Scientist: Our target, a bacterial ubiquitin-like domain-containing protein, presents a site where hydrophobic side chains lie among charged and polar ones. How does a binder cover the former while satisfying the latter?

The target sequence is: MGWTWIQRVKEIHVSEAHQKITLVFIINGENFSVEANLNAPLLVAVEKALVVSGNTGRRDPREWEVRDSGGVLLEPDRTIKELGLKDGARLFLSLKVGAGGCSRLQCA

The starting minibinder, 84 residues long, is: MSEEEKEVLKEVVYYIYDWFGVEDEEELREALEEVARLESRRSIKRFLRRMFRRLSRRFYRRYGTYDESYRSIRRFLREVIREI

Here is the predicted structure of the unmutated complex.
Amino acid sequence: MGWTWIQRVKEIHVSEAHQKITLVFIINGENFSVEANLNAPLLVAVEKALVVSGNTGRRDPREWEVRDSGGVLLEPDRTIKELGLKDGARLFLSLKVGAGGCSRLQCA
Amino acid sequence: MSEEEKEVLKEVVYYIYDWFGVEDEEELREALEEVARLESRRSIKRFLRRMFRRLSRRFYRRYGTYDESYRSIRRFLREVIREI
């Protein structure tokens, strides 16, 4: 019975593990699927989507807005579970106005 | 360390890495192999604390915040360490 900690840790871990879903991010009209941990903040899934889509220069999730299929702006600091997102949920990702500064307005 | 102990510790390491969104497969593999080679409870606890601090600092640097869900993963780690 020297393995009491194993059983206790398994109980803690099992209650938290295996809760992943697939999210479909739409970025500039293209779909990018990522697996996301329900207990992790949406921010982590957003960064995964930015990496997969090749947005290497703009991979800071704080510069992006995330909306659901109904156009509702989602708080990226919330967990995927708290946001009520289901497997296969479609999320729209777009840059915030002003997040990139005024460089786009530099018409040189 | 028994196979069951190794498997439980690897699952803990994998879950924490996954929570923090670390996609570097080599880094994860190295962490899983290291935790499985530890021989004492003290060294296991030290490894888990160092790993968590490293990943937490990287997370903060990347996202600029520790939100409420961070308290949950921190609590998870503390509970695991308390049992070991």
């Amino acid at each position: 019975m020297g393995w009491t900690w194993i059983q206790r840790v398994k109980e803690i871990h099992v209650s938290e593990a295996h809760q992943k879903i697939t999210l479909v991010f739409i970025i500039n009209g293209e779909n990018f699927s990522v697996e996301a941990n329900l207990n992790a903040p949406l921010l982590v899934a957003v960064e995964k989507a930015l990496v997969v889509s090749g947005n290497t220069g703009r991979r800071d999730p704080r510069e992006w807005e995330v909306r659901d299929s109904g156009g509702v702006l989602l708080e990226p600091d919330r967990t995927i579970k708290e946001l009520g997102l289901k497997d296969g949920a479609r999320l729209f990702l777009s840059l915030k106005v002003g997040a990139g500064g005024c460089s786009r307005l530099q018409c040189a | 360390m028994s196979e069951e102990e190794k498997e439980v510790l690897k699952e803990v390491v994998y879950y924490i890495y996954d929570w923090f969104g670390v996609e570097d497969e080599e880094e994860l593999r190295e962490a899983l192999e290291e935790v499985a080679r530890l021989e004492s409870r003290r060294s296991i606890k030290r490894f888990l604390r160092r790993m968590f601090r490293r990943l937490s600092r990287r997370f903060y640097r990347r996202y600029g915040t520790y939100d409420e869900s961070y308290r949950s993963i921190r609590r998870f780690l503390r509970e695991v360490i308390r049992e070991i």

Colleague: All structures and binding outcomes here are predictions from modelled complexes, not measurements. Each variant carries substitutions in the binder and is compared with the parent, the best design so far.

Scientist: What happens with Asp18→Tyr, Arg62→Leu and Glu83→Gln?

Colleague: The modelled interface deteriorates sharply. In the parent, these residues form salt bridges with target Lys20, Glu47 and Arg8, respectively. The variant has no reliable placement. Losing those charge pairs is a plausible cause, though their effects cannot be separated.

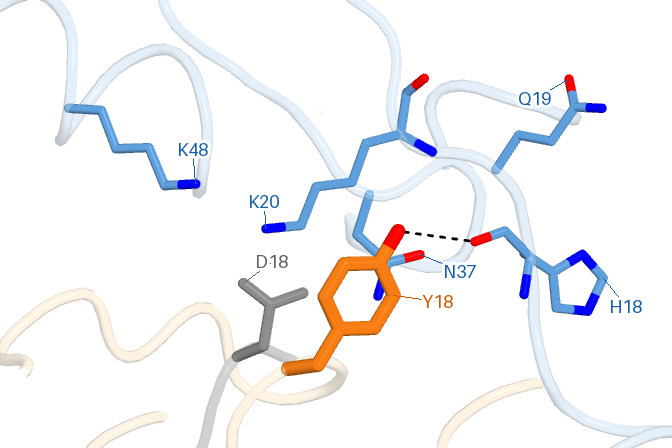
Asp18→Tyr is shown with the old side chain gray, the new one orange, and target residues, including Lys20 and Asn37, blue. The close-ups each come from a single predicted structure, whose polar contacts are dashed; some don't hold up in repeat predictions, and the text doesn't count them.

Scientist: And Val12→Ile, Phe20→Leu and Ile84→Leu?

Colleague: This variant is predicted to bind worse. Ile12 rests more firmly on target Val9, position 20 loses its faint contact with target Val44, and Leu84 still meets target Trp5. Such small shifts do not clearly explain the result.

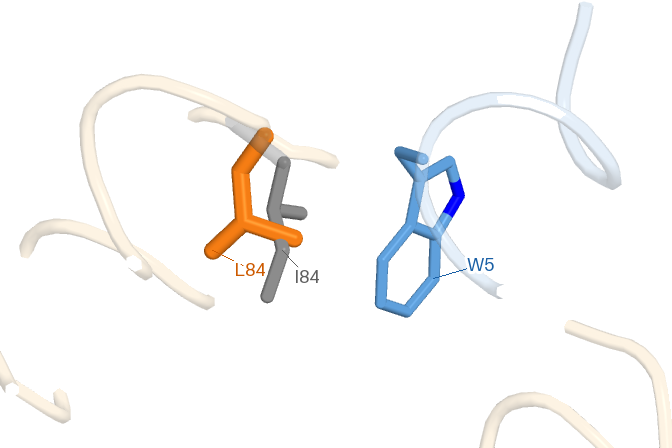
Ile84→Leu appears beside target Trp5.

Scientist: What about Leu9→Tyr, Phe20→Met and Asp67→Asn?

Colleague: They are predicted to be tolerated, without gain, so the parent stays. Tyr9 keeps contact with target Trp5, while Met20 has no stable partner. In the binder's loop, Asn67 removes a negative charge beside target Asp77 and reaches target Pro41, but any benefit may be offset elsewhere.

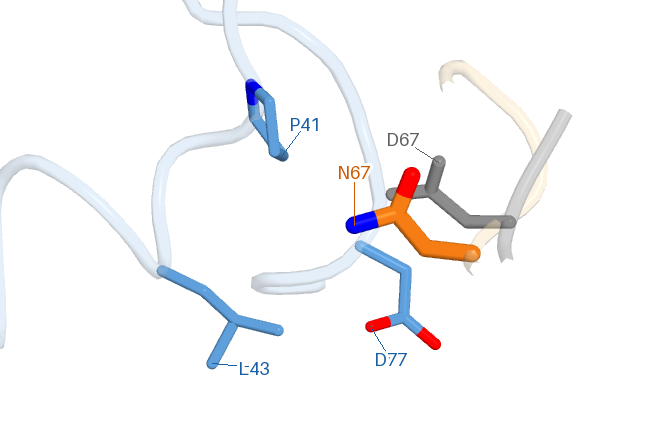
Asp67→Asn is shown with target Pro41, Leu43 and Asp77.

Scientist: How do Tyr15→Asp, Asp18→Glu and Glu83→Trp fare?

Colleague: The predicted effect is strongly negative. The parent's Tyr15 lies against target His13 and hydrogen-bonds to target Glu16, while Asp18 and Glu83 make their salt bridges. The variant cannot be placed with confidence, so it is only an inference that trading a ring for an acid near target Glu16 contributes.

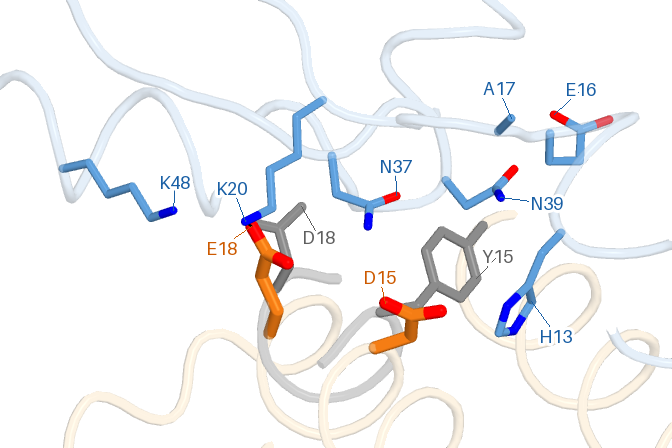
Tyr15→Asp and Asp18→Glu appear with target His13, Glu16 and Lys20.

Scientist: And Glu11→Tyr, Tyr14→Trp and Tyr63→Trp?

Colleague: Predicted binding is about the same, and the parent is kept. Tyr11 still meets target His13, and Trp14 leans more fully on target Lys20. Trp63 retains target Leu43 and Pro61 but loses target Val44, and exchanges a hydrogen bond to target Glu47 for a backbone one to target Arg62. Gains and losses may cancel.

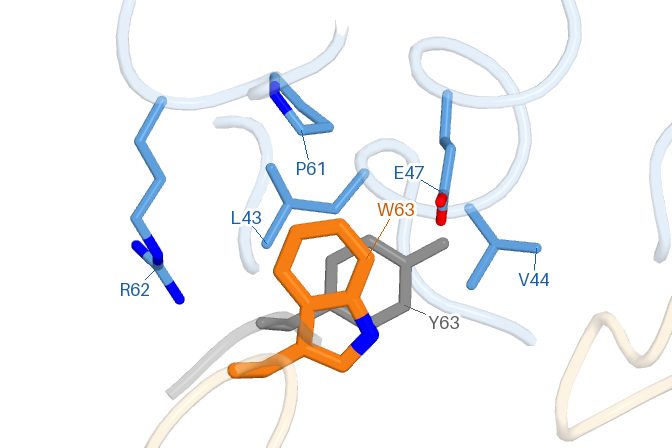
Tyr63→Trp is shown among target Leu43, Val44, Glu47 and Pro61.

Scientist: What of Trp19→Gln, Phe59→Tyr and Asp67→Ala?

Colleague: The combination is computed to be unfavorable. In the parent, Trp19 covers target Ala40 and Pro41 and hydrogen-bonds to the backbone of target Asn39. Phe59 shares that proline, and Asp67 adjoins target Asp77. The new contacts are uncertain, but glutamine probably replaces the broad indole surface poorly.

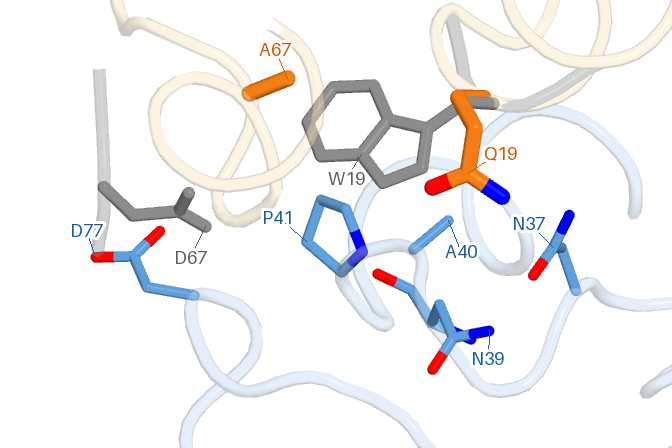
Trp19→Gln and Asp67→Ala, overlaid on the parent's pose, appear with target Asn39, Pro41 and Asp77.

Scientist: What do Ser69→Arg and Glu83→Asp do?

Colleague: The predicted effect is neutral, and neither is carried forward. Arg69 reaches target Asp77, where serine only grazed the nearby surface. Asp83, though shorter, preserves the salt bridge with target Arg8.

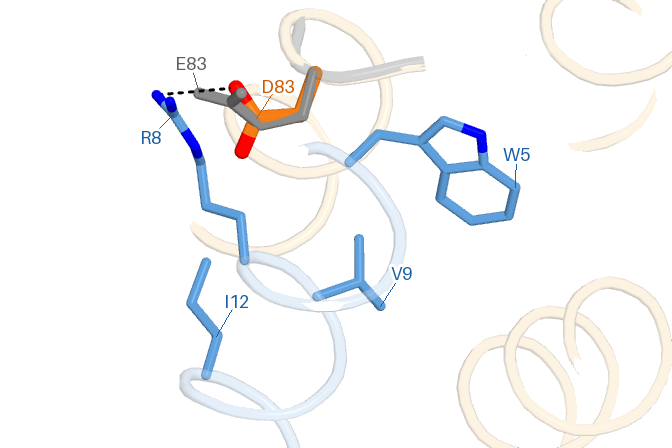
Glu83→Asp is shown with target Arg8, Val9 and Ile12.

Scientist: And Glu11→Ile with Asp18→Phe?

Colleague: That pair is predicted to be damaging. It removes two acids from helix 1, one against target His13 and one paired with target Lys20. No dependable pose emerges, but phenylalanine cannot form that salt bridge, which may matter.

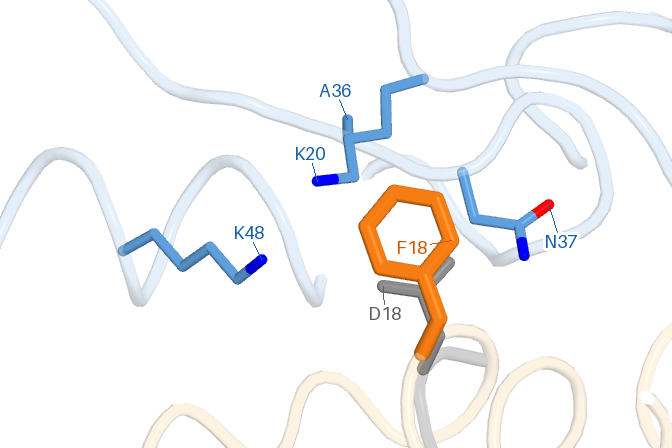
Asp18→Phe appears near target Lys20, Asn37 and Lys48.

Scientist: How about Tyr63→Phe and Glu79→Arg?

Colleague: The modelled interface improves, and this becomes the parent. Phe63, in helix 3, gives up the hydrogen bond to target Glu47 but stays against target Leu43, Val44, Glu47 and Pro61, adding a backbone hydrogen bond to target Arg62. This largely hydrophobic patch apparently needs no hydroxyl. In helix 4, Arg79 lies on target Ile12, which glutamate scarcely reached. Either substitution could be responsible.

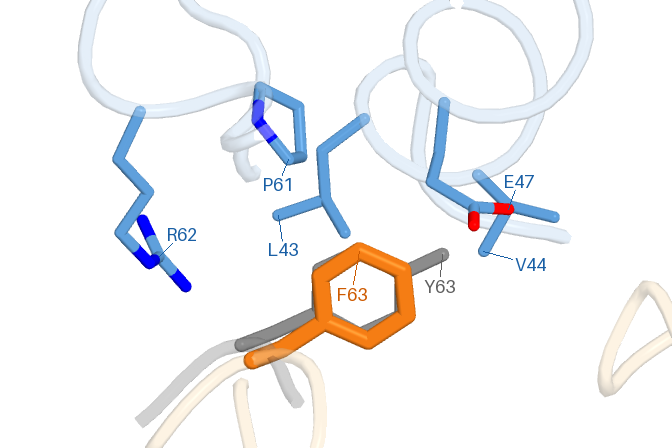
Tyr63→Phe is shown with target Leu43, Val44, Glu47, Pro61 and Arg62.

Scientist: What follows from Glu5→Arg and Tyr15→Asp?

Colleague: The predicted effect is negative. Arg5 keeps target Trp5 and Ile6 and adds target Trp3. Asp15 hydrogen-bonds to target His13 and His18 but abandons tyrosine's contacts with target Glu16, Ala17 and Asn39. The short acid seems unable to span the same surface.

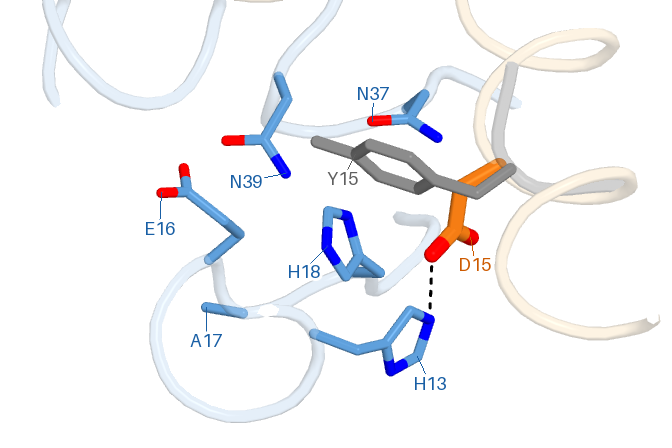
Tyr15→Asp appears with target His13, Glu16, His18 and Asn39.

Scientist: And Phe63→Trp with Glu83→Met?

Colleague: The variant is predicted to bind worse. Trp63 again misses target Val44, suggesting that phenylalanine fits more closely. Met83 touches target Arg8 and Ile12 but forfeits the salt bridge, so the cause is ambiguous.

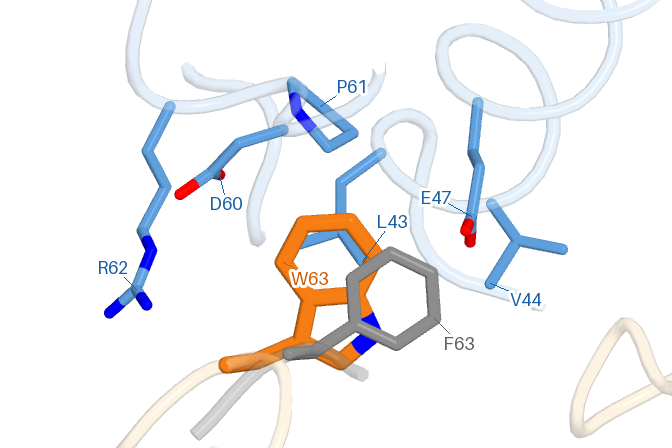
Phe63→Trp is shown among target Leu43, Val44, Pro61 and Arg62.

Scientist: What about Ser72→Asn, Phe76→Tyr and Glu83→Ala?

Colleague: Together they are predicted to be advantageous, and all enter the parent. Tyr76 keeps the ring against target Ile12 and Glu16 and adds a hydrogen bond to target His13. Ala83 replaces the salt bridge to target Arg8 with a backbone hydrogen bond, so that charge pair appears dispensable. Position 72 has no lasting contact before or after. Elsewhere, binder Glu23 gains a salt bridge with target Lys48.

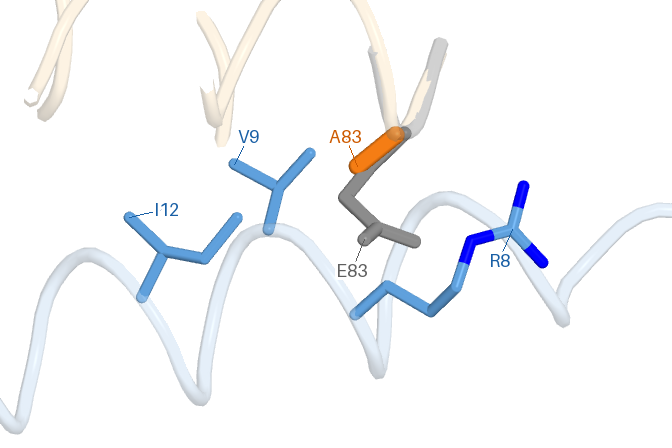
Glu83→Ala appears with target Arg8, Val9 and Ile12.

Scientist: How do Val8→Leu and Asp67→Val fare?

Colleague: The pair is computed to be favorable and is carried forward. The longer Leu8 adds target Ile6 to its contacts with target Val9 and Lys10. Val67 removes the like charge beside target Asp77 and settles against that residue and target Pro41. Fuller hydrophobic contact and reduced repulsion may both help, although removing this charge brought no net gain in the earlier combinations.

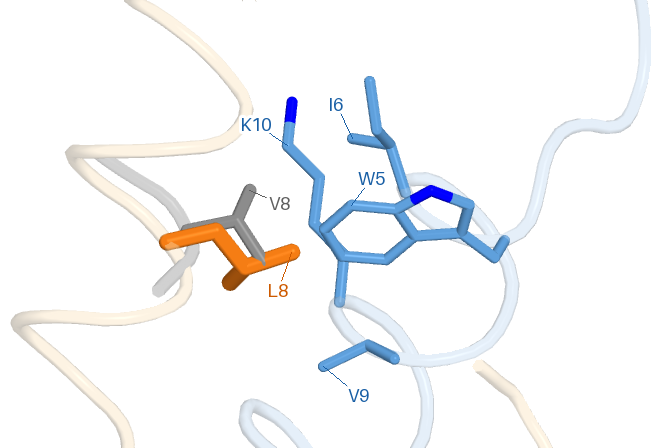
Val8→Leu is shown with target Ile6, Val9 and Lys10.

Scientist: And Glu11→Arg with Ser69→Ala?

Colleague: The modelled interface deteriorates. Arg11 still meets target His13, and Ala69 skims target Asn39, Pro41 and Thr79 as serine did. The contacts leave this result unexplained.

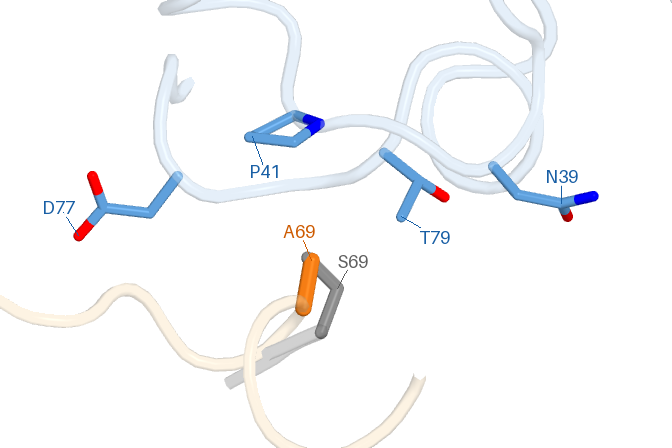
Ser69→Ala appears near target Asn39, Pro41 and Thr79.

Scientist: What happens with Val12→Ile, Tyr14→Glu and Thr65→Pro?

Colleague: They are predicted to be damaging. Ile12 presses on target His13, but position 14 loses light contacts with target His18 and Lys20, as does position 65 with target Arg62. Binder Val67 and Val80 also slip off target Asp77 and Val9, respectively, perhaps reflecting a wider shift in fit.

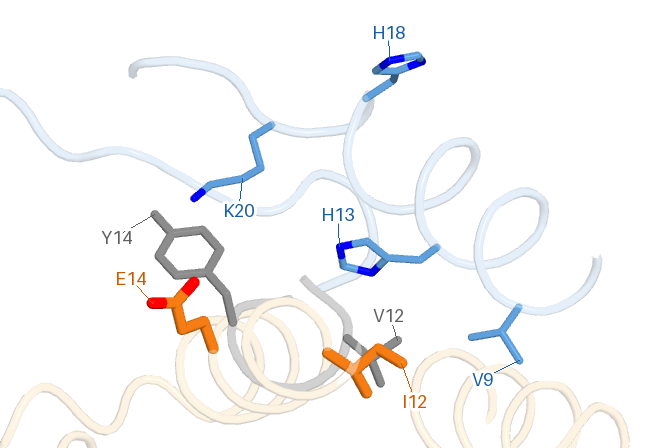
Val12→Ile and Tyr14→Glu are shown with target Val9, His13, His18 and Lys20.

Scientist: What of Phe20→Val and Arg79→Glu?

Colleague: This is computed to be unfavorable. Position 20 still brushes target Val44, and position 79 still rests on target Ile12, so local contacts explain little. Binder Tyr15, Asp18 and Ala83 all lose hydrogen bonds, however, which may account for the decline.

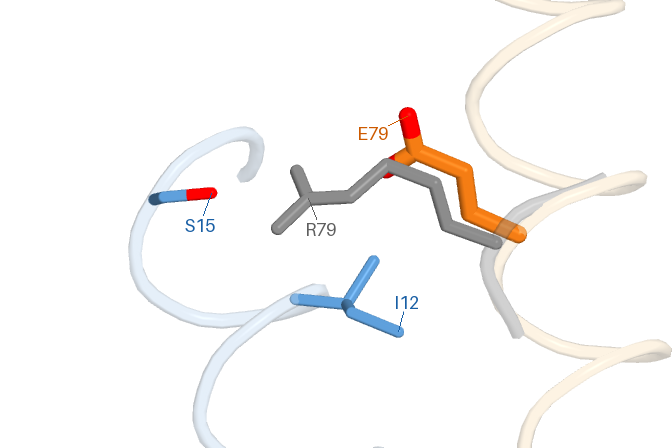
Arg79→Glu appears with target Ile12 and Ser15.

Scientist: And Phe59→Leu with Val67→Leu?

Colleague: The variant is predicted to bind far worse. Leu59 loses phenylalanine's contact with target Pro41, while Leu67 keeps valine's partners and adds target Leu43. Binder Trp19 and Phe63 also lose some packing. Aromatic rings stack well on proline, so the missing ring is a plausible cause, though extra bulk at 67 could contribute.

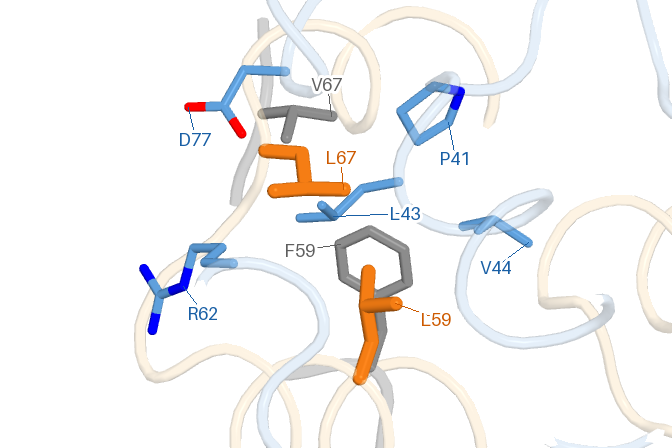
Val67→Leu and Phe59→Leu are shown with target Pro41, Leu43 and Asp77.

Scientist: How about Glu11→Arg and Asp18→Tyr?

Colleague: The modelled interface deteriorates greatly. Arg11 stays on target His13. Tyr18 reaches target Asn37, Val44 and Lys48 but sacrifices the salt bridge with target Lys20, and binder Tyr15 loses its hydrogen bond to target Asn39. The decline exceeds that of the other Arg11 variant, which points toward position 18 without isolating it.

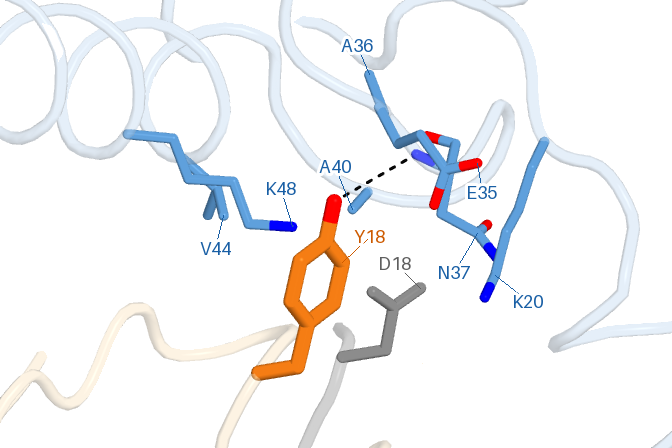
Asp18→Tyr appears with target Lys20, Asn37, Val44 and Lys48.

Scientist: Which design is best overall?

Colleague: The one carrying Val8→Leu, Tyr63→Phe, Asp67→Val, Ser72→Asn, Phe76→Tyr, Glu79→Arg and Glu83→Ala. It is predicted to bind far better than the start, with a confidently modelled interface.

Its sequence is: MSEEEKELLKEVVYYIYDWFGVEDEEELREALEEVARLESRRSIKRFLRRMFRRLSRRFYRRFGTYVESYRNIRRYLRRVIRAI

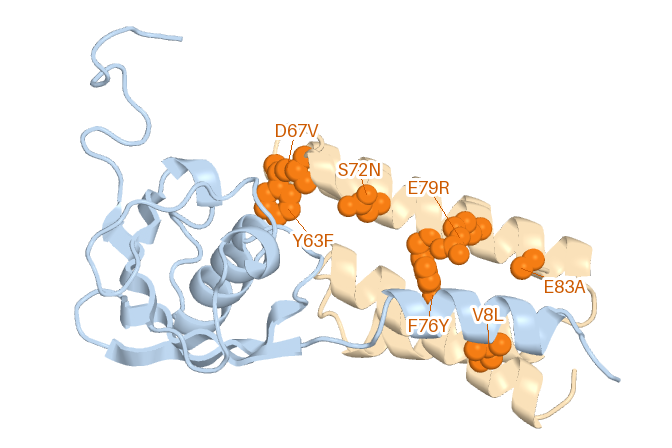
The final complex shows the target pale blue, the binder pale orange, and side chains differing from the start as orange spheres.

Scientist: So what does this target want from a binder?

Colleague: The predictions favor aromatic rings on its hydrophobic patches: binder Trp19 and Phe59 around target Pro41, and binder Phe63 on target Leu43, Val44 and Pro61. Where a ring can also hydrogen-bond, they favor tyrosine, with binder Tyr15 reaching target Asn39 and binder Tyr76 reaching target His13. Aliphatic residues suit binder positions 8 and 67, arginine suits 79, and alanine suffices at 83. Binder Asp18 and Glu23 supply acids for target Lys20 and Lys48.

Because the substitutions come in groups, individual lessons remain inferences. Still, the predictions argue against replacing the binder's Asp18, putting arginine at 11, or removing the rings at 15, 19 and 59.